# Tuning an antibody Fv against a Brucella regulator

The target is a winged helix-turn-helix transcriptional regulator from Brucella: MTIHHNYSELNENALSTARFLVGFANPTRLRILSRLLDGECSVGDMAEWLNISQSALSQHLAKLRELQLVATRRHRQTIFYSAASPHIELLLSTLNGLRLPKADIQDINIGAYPRHA

The starting antibody Fv is: VH: DVQLQESGPSLVKPSQTLSLTCSVTGDSITRGYWSWIRKFPGNRLEYMGYVRSGGVTYYNPSLKSRISITRDTSKNQYYLDLNSVTTEDTATYYCANLRRNYWGQGTLVTVSA VL: DIVLTQSPATLSVTPGNSVSLSCRASQSIGLFLHWYQQKSHESPRLLIKYVSQSLSGIPSRFRGRGRGTRFRLSINSVETEDFGMYFCQQRDLKTATFGGGTKLEIK

Here is the predicted structure of the unmutated complex.
Amino acid sequence: MTIHHNYSELNENALSTARFLVGFANPTRLRILSRLLDGECSVGDMAEWLNISQSALSQHLAKLRELQLVATRRHRQTIFYSAASPHIELLLSTLNGLRLPKADIQDINIGAYPRHA
Amino acid sequence: DVQLQESGPSLVKPSQTLSLTCSVTGDSITRGYWSWIRKFPGNRLEYMGYVRSGGVTYYNPSLKSRISITRDTSKNQYYLDLNSVTTEDTATYYCANLRRNYWGQGTLVTVSA
Amino acid sequence: DIVLTQSPATLSVTPGNSVSLSCRASQSIGLFLHWYQQKSHESPRLLIKYVSQSLSGIPSRFRGRGRGTRFRLSINSVETEDFGMYFCQQRDLKTATFGGGTKLEIK
Repeated sequence: MTIHHNYSELNENALSTARFLVGFANPTRLRILSRLLDGECSVGDMAEWLNISQSALSQHLAKLRELQLVATRRHRQTIFYSAASPHIELLLSTLNGLRLPKADIQDINIGAYPRHA
Repeated sequence: DVQLQESGPSLVKPSQTLSLTCSVTGDSITRGYWSWIRKFPGNRLEYMGYVRSGGVTYYNPSLKSRISITRDTSKNQYYLDLNSVTTEDTATYYCANLRRNYWGQGTLVTVSA
Repeated sequence: DIVLTQSPATLSVTPGNSVSLSCRASQSIGLFLHWYQQKSHESPRLLIKYVSQSLSGIPSRFRGRGRGTRFRLSINSVETEDFGMYFCQQRDLKTATFGGGTKLEIK
């Protein structure tokens, strides 16, 4: 009996799916998205919490805005970021359940993603 | 060991305002979504709304004109005010943070003349 | 507004038998469906999030499945501690809605 379940929706939406996943394919962006599930956060507070330069943070936030994973709100001279997709928590919850092996930068190319700072 | 504890009057007269306090220990309310849920005598649950960082709120449309949820971060407490209550507002009221799976023990509030 | 309809309203079962509880959404909610248990005089307890992701410490006899508008919670070999109310919940970033509940009681 042939199972009729294939990944036809995923295949038809492969470009959108891959772009969505790019938002998560970085340790800093994973931390940003996880923090934003608790509510909005200013750029200054986020840079301090992550212990990275505002220049490096700005590049990550620009990518997340481009991917429509975050939204902004301005209050006077402060910009606040918030999560803009309900799929963020679902994906992070799923990934957290996978129990992936600990990464060693020398053994796996995940941590070789270029960083600005 | 995070604890949420509801407090307030157990009896409220119709047309008055029902006011409850949720006291949170073991975690800060400055971040996250801090909610009120109620359970009616028939065991139906109703999500009432939340307050989050910056004092931003969401209210169930069925309650929108009557409900206010506020917080005091210096006391680590958040509050429910439900105006113009009727006997149909008799319920057990819970404070909760659903994403973090925190629940208070609930407090029964009876609305009766 | 999203309405969650649970059935049956009451389900009587002899311990050791298996049951399946139903939750239907008025429109597609994807995988944003969660299951709670509430025993007498206790607060609701989250069992399963996102249809099928069991929380730590939840017995493996609890299993969820579904997507879109139709969801089920299965309890294999019901134990006496499982009796009580079961609620489905739709939740996203901004809103939450509960179903009407299913009472699981001893036959």

The site spans two helical patches on the target, one around Leu37 and Asp38 and the other from His87 to Thr94, plus neighboring loops and strands. VH starts mainly on the first patch and VL on the second. Antibody residues are labelled VH or VL and numbered sequentially along each chain; unlabelled residues are the target's.

Every structure and binding effect here is computed, not measured. Each design is compared with the parent sequence, the best one so far.

## 1. What do VH Val56Arg and VL Gly30Glu do?

Prediction: The pair is predicted to strengthen binding greatly and becomes the parent sequence. Neither old residue holds a steady contact. In CDR-L1, VL Glu30 now hydrogen-bonds to and rests against target His87, a plausible benefit. In CDR-H2, VH Arg56 lies against Arg73 despite their shared positive charge. Either swap could be responsible.

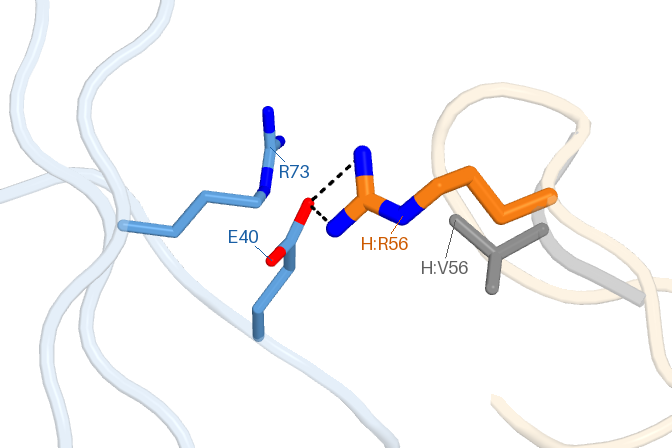
VH Val56Arg near target Glu40 and Arg73, with the old side chain gray, the new one orange and target residues blue. Here and below, any dashes link polar atoms that lie close in one sampled model; some don't hold up in repeat predictions, and the text doesn't count them.

## 2. What about VH Arg56Asp with VL Glu30Gly?

Prediction: Predicted affinity is lower. VL Gly30 gives up the His87 contacts, while VH Asp56 leaves Arg73 and sits near the similarly negative Glu40. Both the missing hydrogen bond and repulsion could contribute.

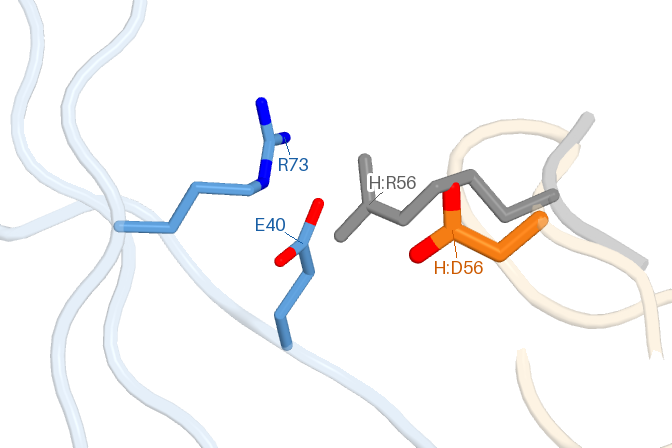
VH Arg56Asp with target Glu40 and Arg73.

## 3. How do VH Arg31Leu and Ser53Asn fare?

Prediction: Predicted binding is about the same, so the parent sequence stays. In CDR-H1, VH Leu31 still touches Arg35, shedding arginine's charge conflict there but also its salt bridge to Asp38. In CDR-H2, VH Asn53 replaces a glancing contact with packing on Gly39 and a hydrogen bond to the Glu40 backbone. Gains and losses may cancel.

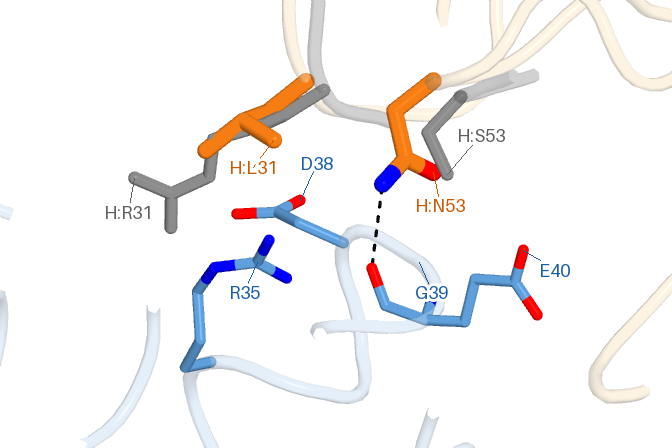
VH Arg31Leu and Ser53Asn with target Arg35, Asp38, Gly39 and Glu40.

## 4. What follows from VH Arg100Lys and VL Glu30Tyr?

Prediction: This design comes out behind in the prediction. VH Lys100, in CDR-H3, preserves the Asp38 salt bridge. VL Tyr30 touches His87 without glutamate's hydrogen bond, which may be the cost. The salt bridge to Glu89 also passes from VH Arg99 to VL Arg91.

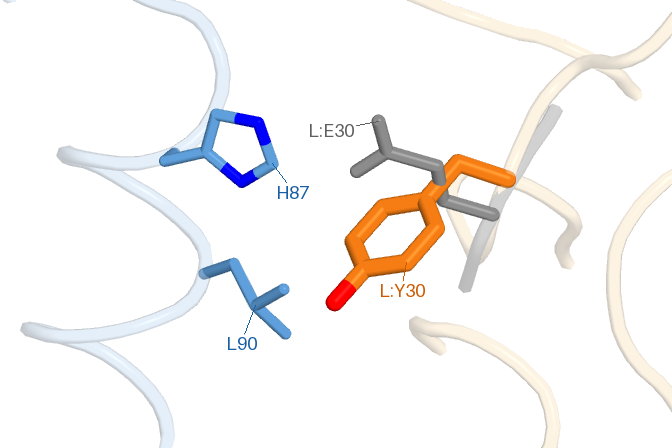
VL Glu30Tyr with target His87 and Leu90.

## 5. What happens with VH Gly32Lys and VL Gln53Lys?

Prediction: The swaps are predicted to weaken binding. VH Lys32 keeps glycine's backbone hydrogen bond to Asp38 and adds packing. In CDR-L2, VL Gln53 bonds to both Ser93 and Thr94, but lysine, lacking the two-pronged amide, holds only Thr94. VL Tyr50 also slips off Ser93, so a looser grip on this helix is a possible cause.

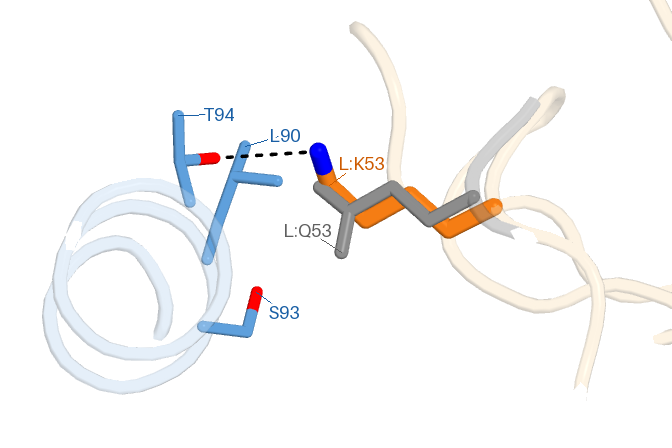
VL Gln53Lys with target Leu90, Ser93 and Thr94.

## 6. Where do VH Arg56Asn and VL Tyr50Leu lead?

Prediction: The result is a large predicted loss. VL Tyr50, in CDR-L2, hydrogen-bonds to Glu89 and lies across Glu89, Leu90 and Ser93. Leucine has neither ring nor hydroxyl and reaches only Leu90. VH Asn56 loses Arg73 too, so the cost may be shared.

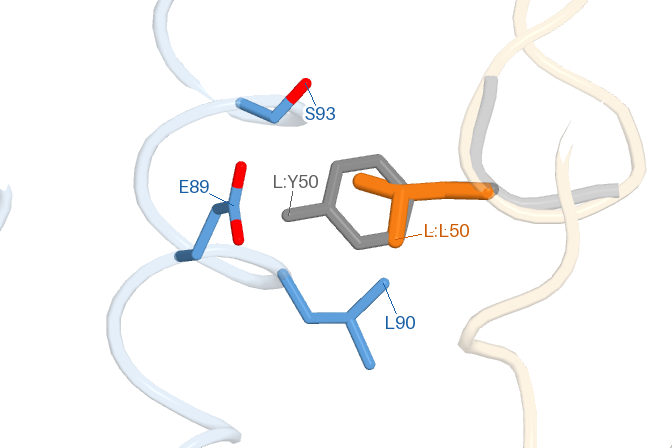
VL Tyr50Leu with target Glu89, Leu90 and Ser93.

## 7. What do VH Arg99Ser and VL Phe32Asn change?

Prediction: Predicted affinity is far lower, with no reliable placement on the target. In the parent sequence, VH Arg99 of CDR-H3 bonds to the Leu37 backbone and forms salt bridges with Asp38 and Glu89. VL Phe32 of CDR-L1 covers Pro86, His87 and Leu90. Small polar replacements probably cannot supply that reach or nonpolar surface.

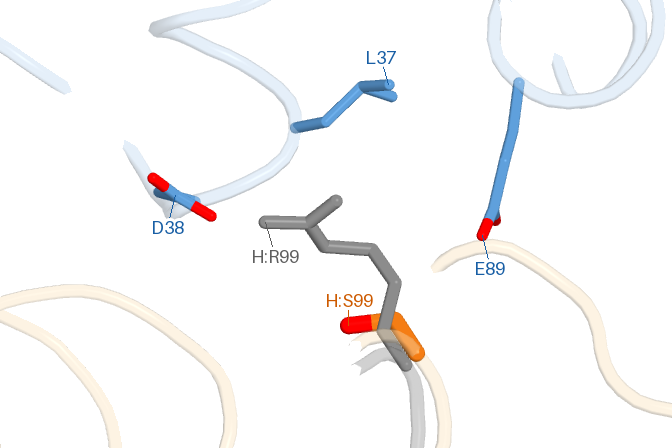
VH Arg99Ser with target Leu37, Asp38 and Glu89.

## 8. How about VL Glu30Arg with Phe32Leu?

Prediction: This design is far inferior by the score, and its binding position is uncertain. The swaps reverse the charge of His87's hydrogen-bond partner and remove the ring beside it. Leucine is still hydrophobic, but may fit the Pro86 and Leu90 surface less well.

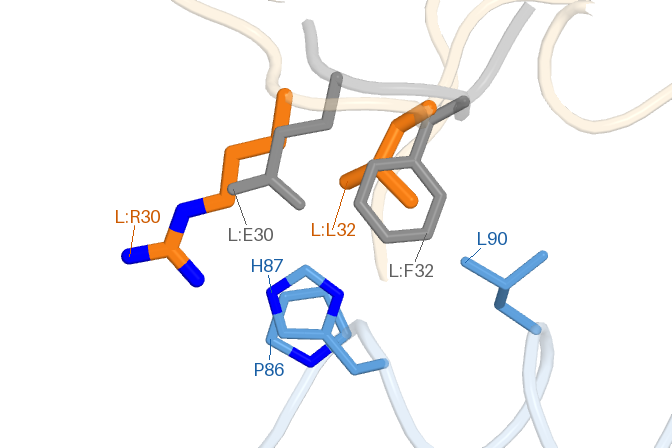
VL Glu30Arg and Phe32Leu with target Pro86, His87 and Leu90.

## 9. What comes of VL Phe32Gln and Tyr50Ile?

Prediction: Binding is predicted to weaken sharply, and no dependable arrangement emerges. Both rings that flank target Leu90 are gone, along with the hydroxyl that bonds to Glu89. Polar glutamine and branched isoleucine seem poor substitutes together.

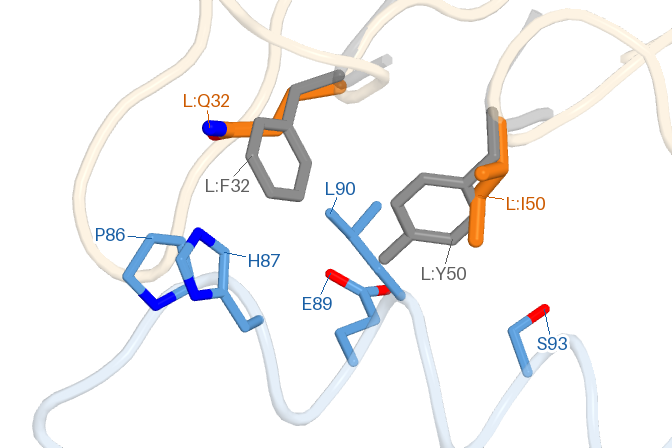
VL Phe32Gln and Tyr50Ile with target Pro86, His87, Glu89, Leu90 and Ser93.

## 10. What is the effect of VL Gln53Thr and Leu93Ser?

Prediction: The pair comes out far behind in the prediction. VL Thr53 loses the hydrogen bonds to Ser93 and Thr94. In CDR-L3, VL Ser93 loses leucine's packing on target Ala84, Ser85 and Pro86. Both replacements appear too short to keep a steady contact.

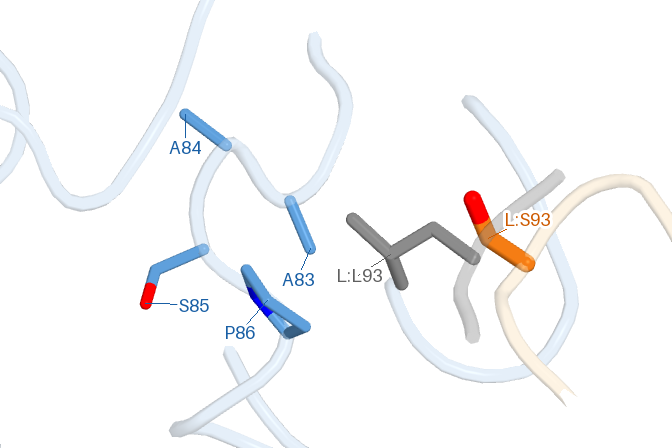
VL Leu93Ser with target Ala83, Ala84, Ser85 and Pro86.

## 11. How do VL Phe32Tyr and Gln53His perform?

Prediction: A large predicted loss follows, without a trustworthy model of the complex. Tyrosine's extra hydroxyl might crowd the Pro86, His87 and Leu90 patch, or histidine might miss glutamine's bonds to Ser93 and Thr94. Both explanations are conjecture.

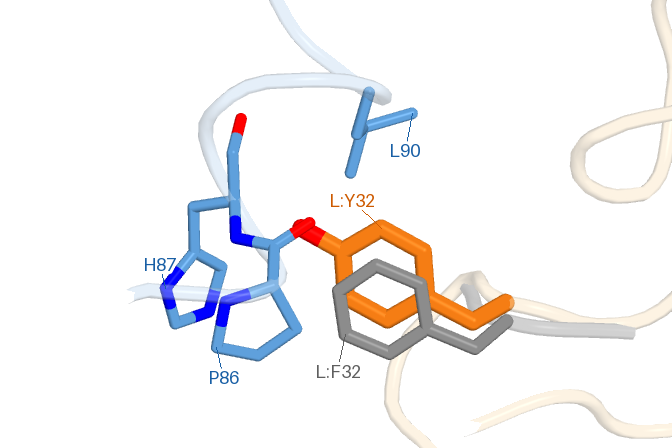
VL Phe32Tyr, laid onto the parent sequence's pose, with target Pro86, His87 and Leu90.

## 12. What do VH Arg31Leu and Arg52Asp bring?

Prediction: Predicted affinity is higher, and this becomes the parent sequence. VH Leu31 only grazes Arg35 and Asp38. In CDR-H2, VH Arg52 brushes Glu40, whereas aspartate has no steady contact. The Glu89 salt bridge moves from VH Arg99 to VL Arg91, and VL Glu30 and Leu93 lose some packing.

These contacts do not readily explain the gain. Less positive charge near Arg35 may help, but VH Arg31Leu also appears in design 3, where the prediction is essentially unchanged.

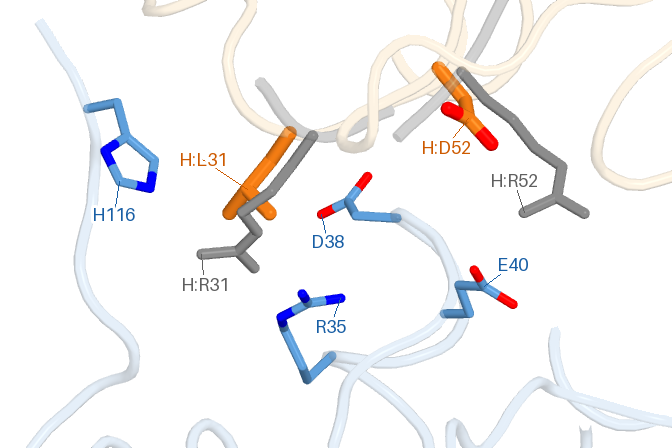
VH Arg31Leu and Arg52Asp with target Arg35, Asp38, Glu40 and His116.

## 13. What happens with VH Tyr33Trp and Arg99Lys?

Prediction: The design is inferior by the score. In CDR-H1, VH Trp33 extends tyrosine's Gly39 contact to Leu37 and Asp38. VH Lys99 displaces VL Arg91 as Glu89's salt-bridge partner, but loses the Leu37 backbone bond and the Asp38 salt bridge. Arginine's ability to bond in several directions may matter more than the added packing.

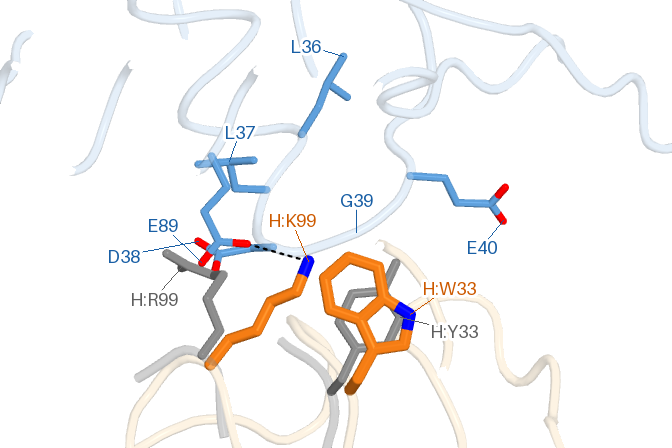
VH Tyr33Trp and Arg99Lys with target Leu36 through Glu40 and Glu89.

## 14. Where do VH Ser53Asn and Gly54Arg lead?

Prediction: This is a predicted gain, and both swaps join the parent sequence. VH Asn53 again turns a faint touch into packing on Gly39 and a bond to the Glu40 backbone. VH Arg54 reaches Glu40 and Phe80, where glycine makes no steady contact, and VH Leu31 settles against Asp38. A long, positive side chain plausibly suits this acidic and aromatic spot, though its contribution is not isolated.

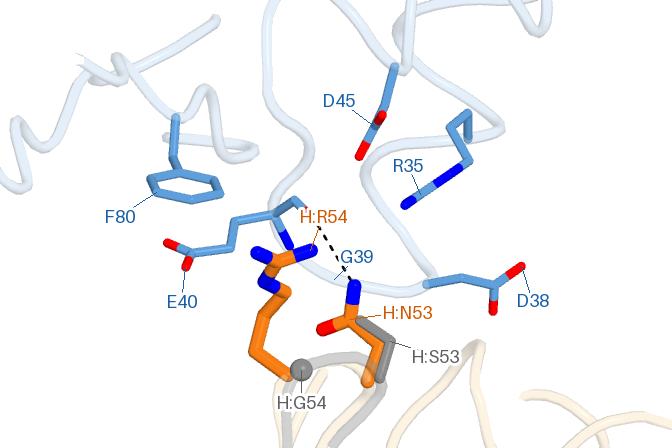
VH Ser53Asn and Gly54Arg with target Arg35, Asp38, Gly39, Glu40, Asp45 and Phe80.

## 15. How do VH Tyr33Thr and Arg100Trp fare?

Prediction: They are predicted to weaken binding. VH Thr33 no longer reaches Gly39. VH Trp100 touches and hydrogen-bonds to Asp38, but cannot replace arginine's charge pairing. Either loss could matter, even though VH Arg99 regains its Glu89 salt bridge.

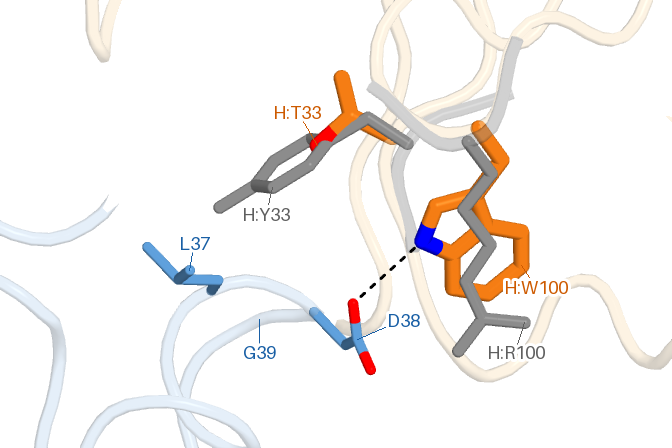
VH Tyr33Thr and Arg100Trp with target Leu37, Asp38 and Gly39.

## What does this target want from a binder?

Design 14 is the best overall, with a confidently modelled interface and far higher predicted affinity than the start. It carries VH Arg31Leu, Arg52Asp, Ser53Asn, Gly54Arg and Val56Arg, plus VL Gly30Glu.

Its sequence is: VH: DVQLQESGPSLVKPSQTLSLTCSVTGDSITLGYWSWIRKFPGNRLEYMGYVDNRGRTYYNPSLKSRISITRDTSKNQYYLDLNSVTTEDTATYYCANLRRNYWGQGTLVTVSA VL: DIVLTQSPATLSVTPGNSVSLSCRASQSIELFLHWYQQKSHESPRLLIKYVSQSLSGIPSRFRGRGRGTRFRLSINSVETEDFGMYFCQQRDLKTATFGGGTKLEIK

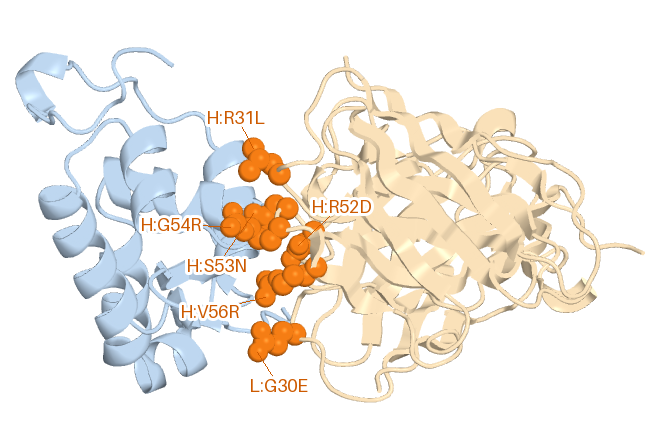
The final complex, with the target pale blue, the binder pale orange and side chains that differ from the start as orange spheres.

Because swaps come in pairs, preferences at single positions are inferences. The predictions favor positive side chains facing the target's acids: VH Arg99 and Arg100 at Asp38, VH Arg56 at Glu40, VL Arg91 at Glu89 and VL Arg67 at Glu9. Along the Asp38 to Glu40 stretch, they favor backbone hydrogen bonds from VH Gly32 and Asn53, with packing from VH Leu31, Tyr33 and Arg54.

On the other patch, they favor the rings of VL Phe32 and Tyr50 around Leu90, with hydrophobic VL Leu93 nearby. Hydrogen bonds complete the grip, from VL Glu30 to His87 and from VL Gln53 to Ser93 and Thr94.

The predictions argue against shortening these side chains, losing their hydrogen bonds or replacing the two VL rings. Even conservative swaps, such as VH Arg99Lys and VL Phe32Tyr, appear only in designs predicted to bind less well.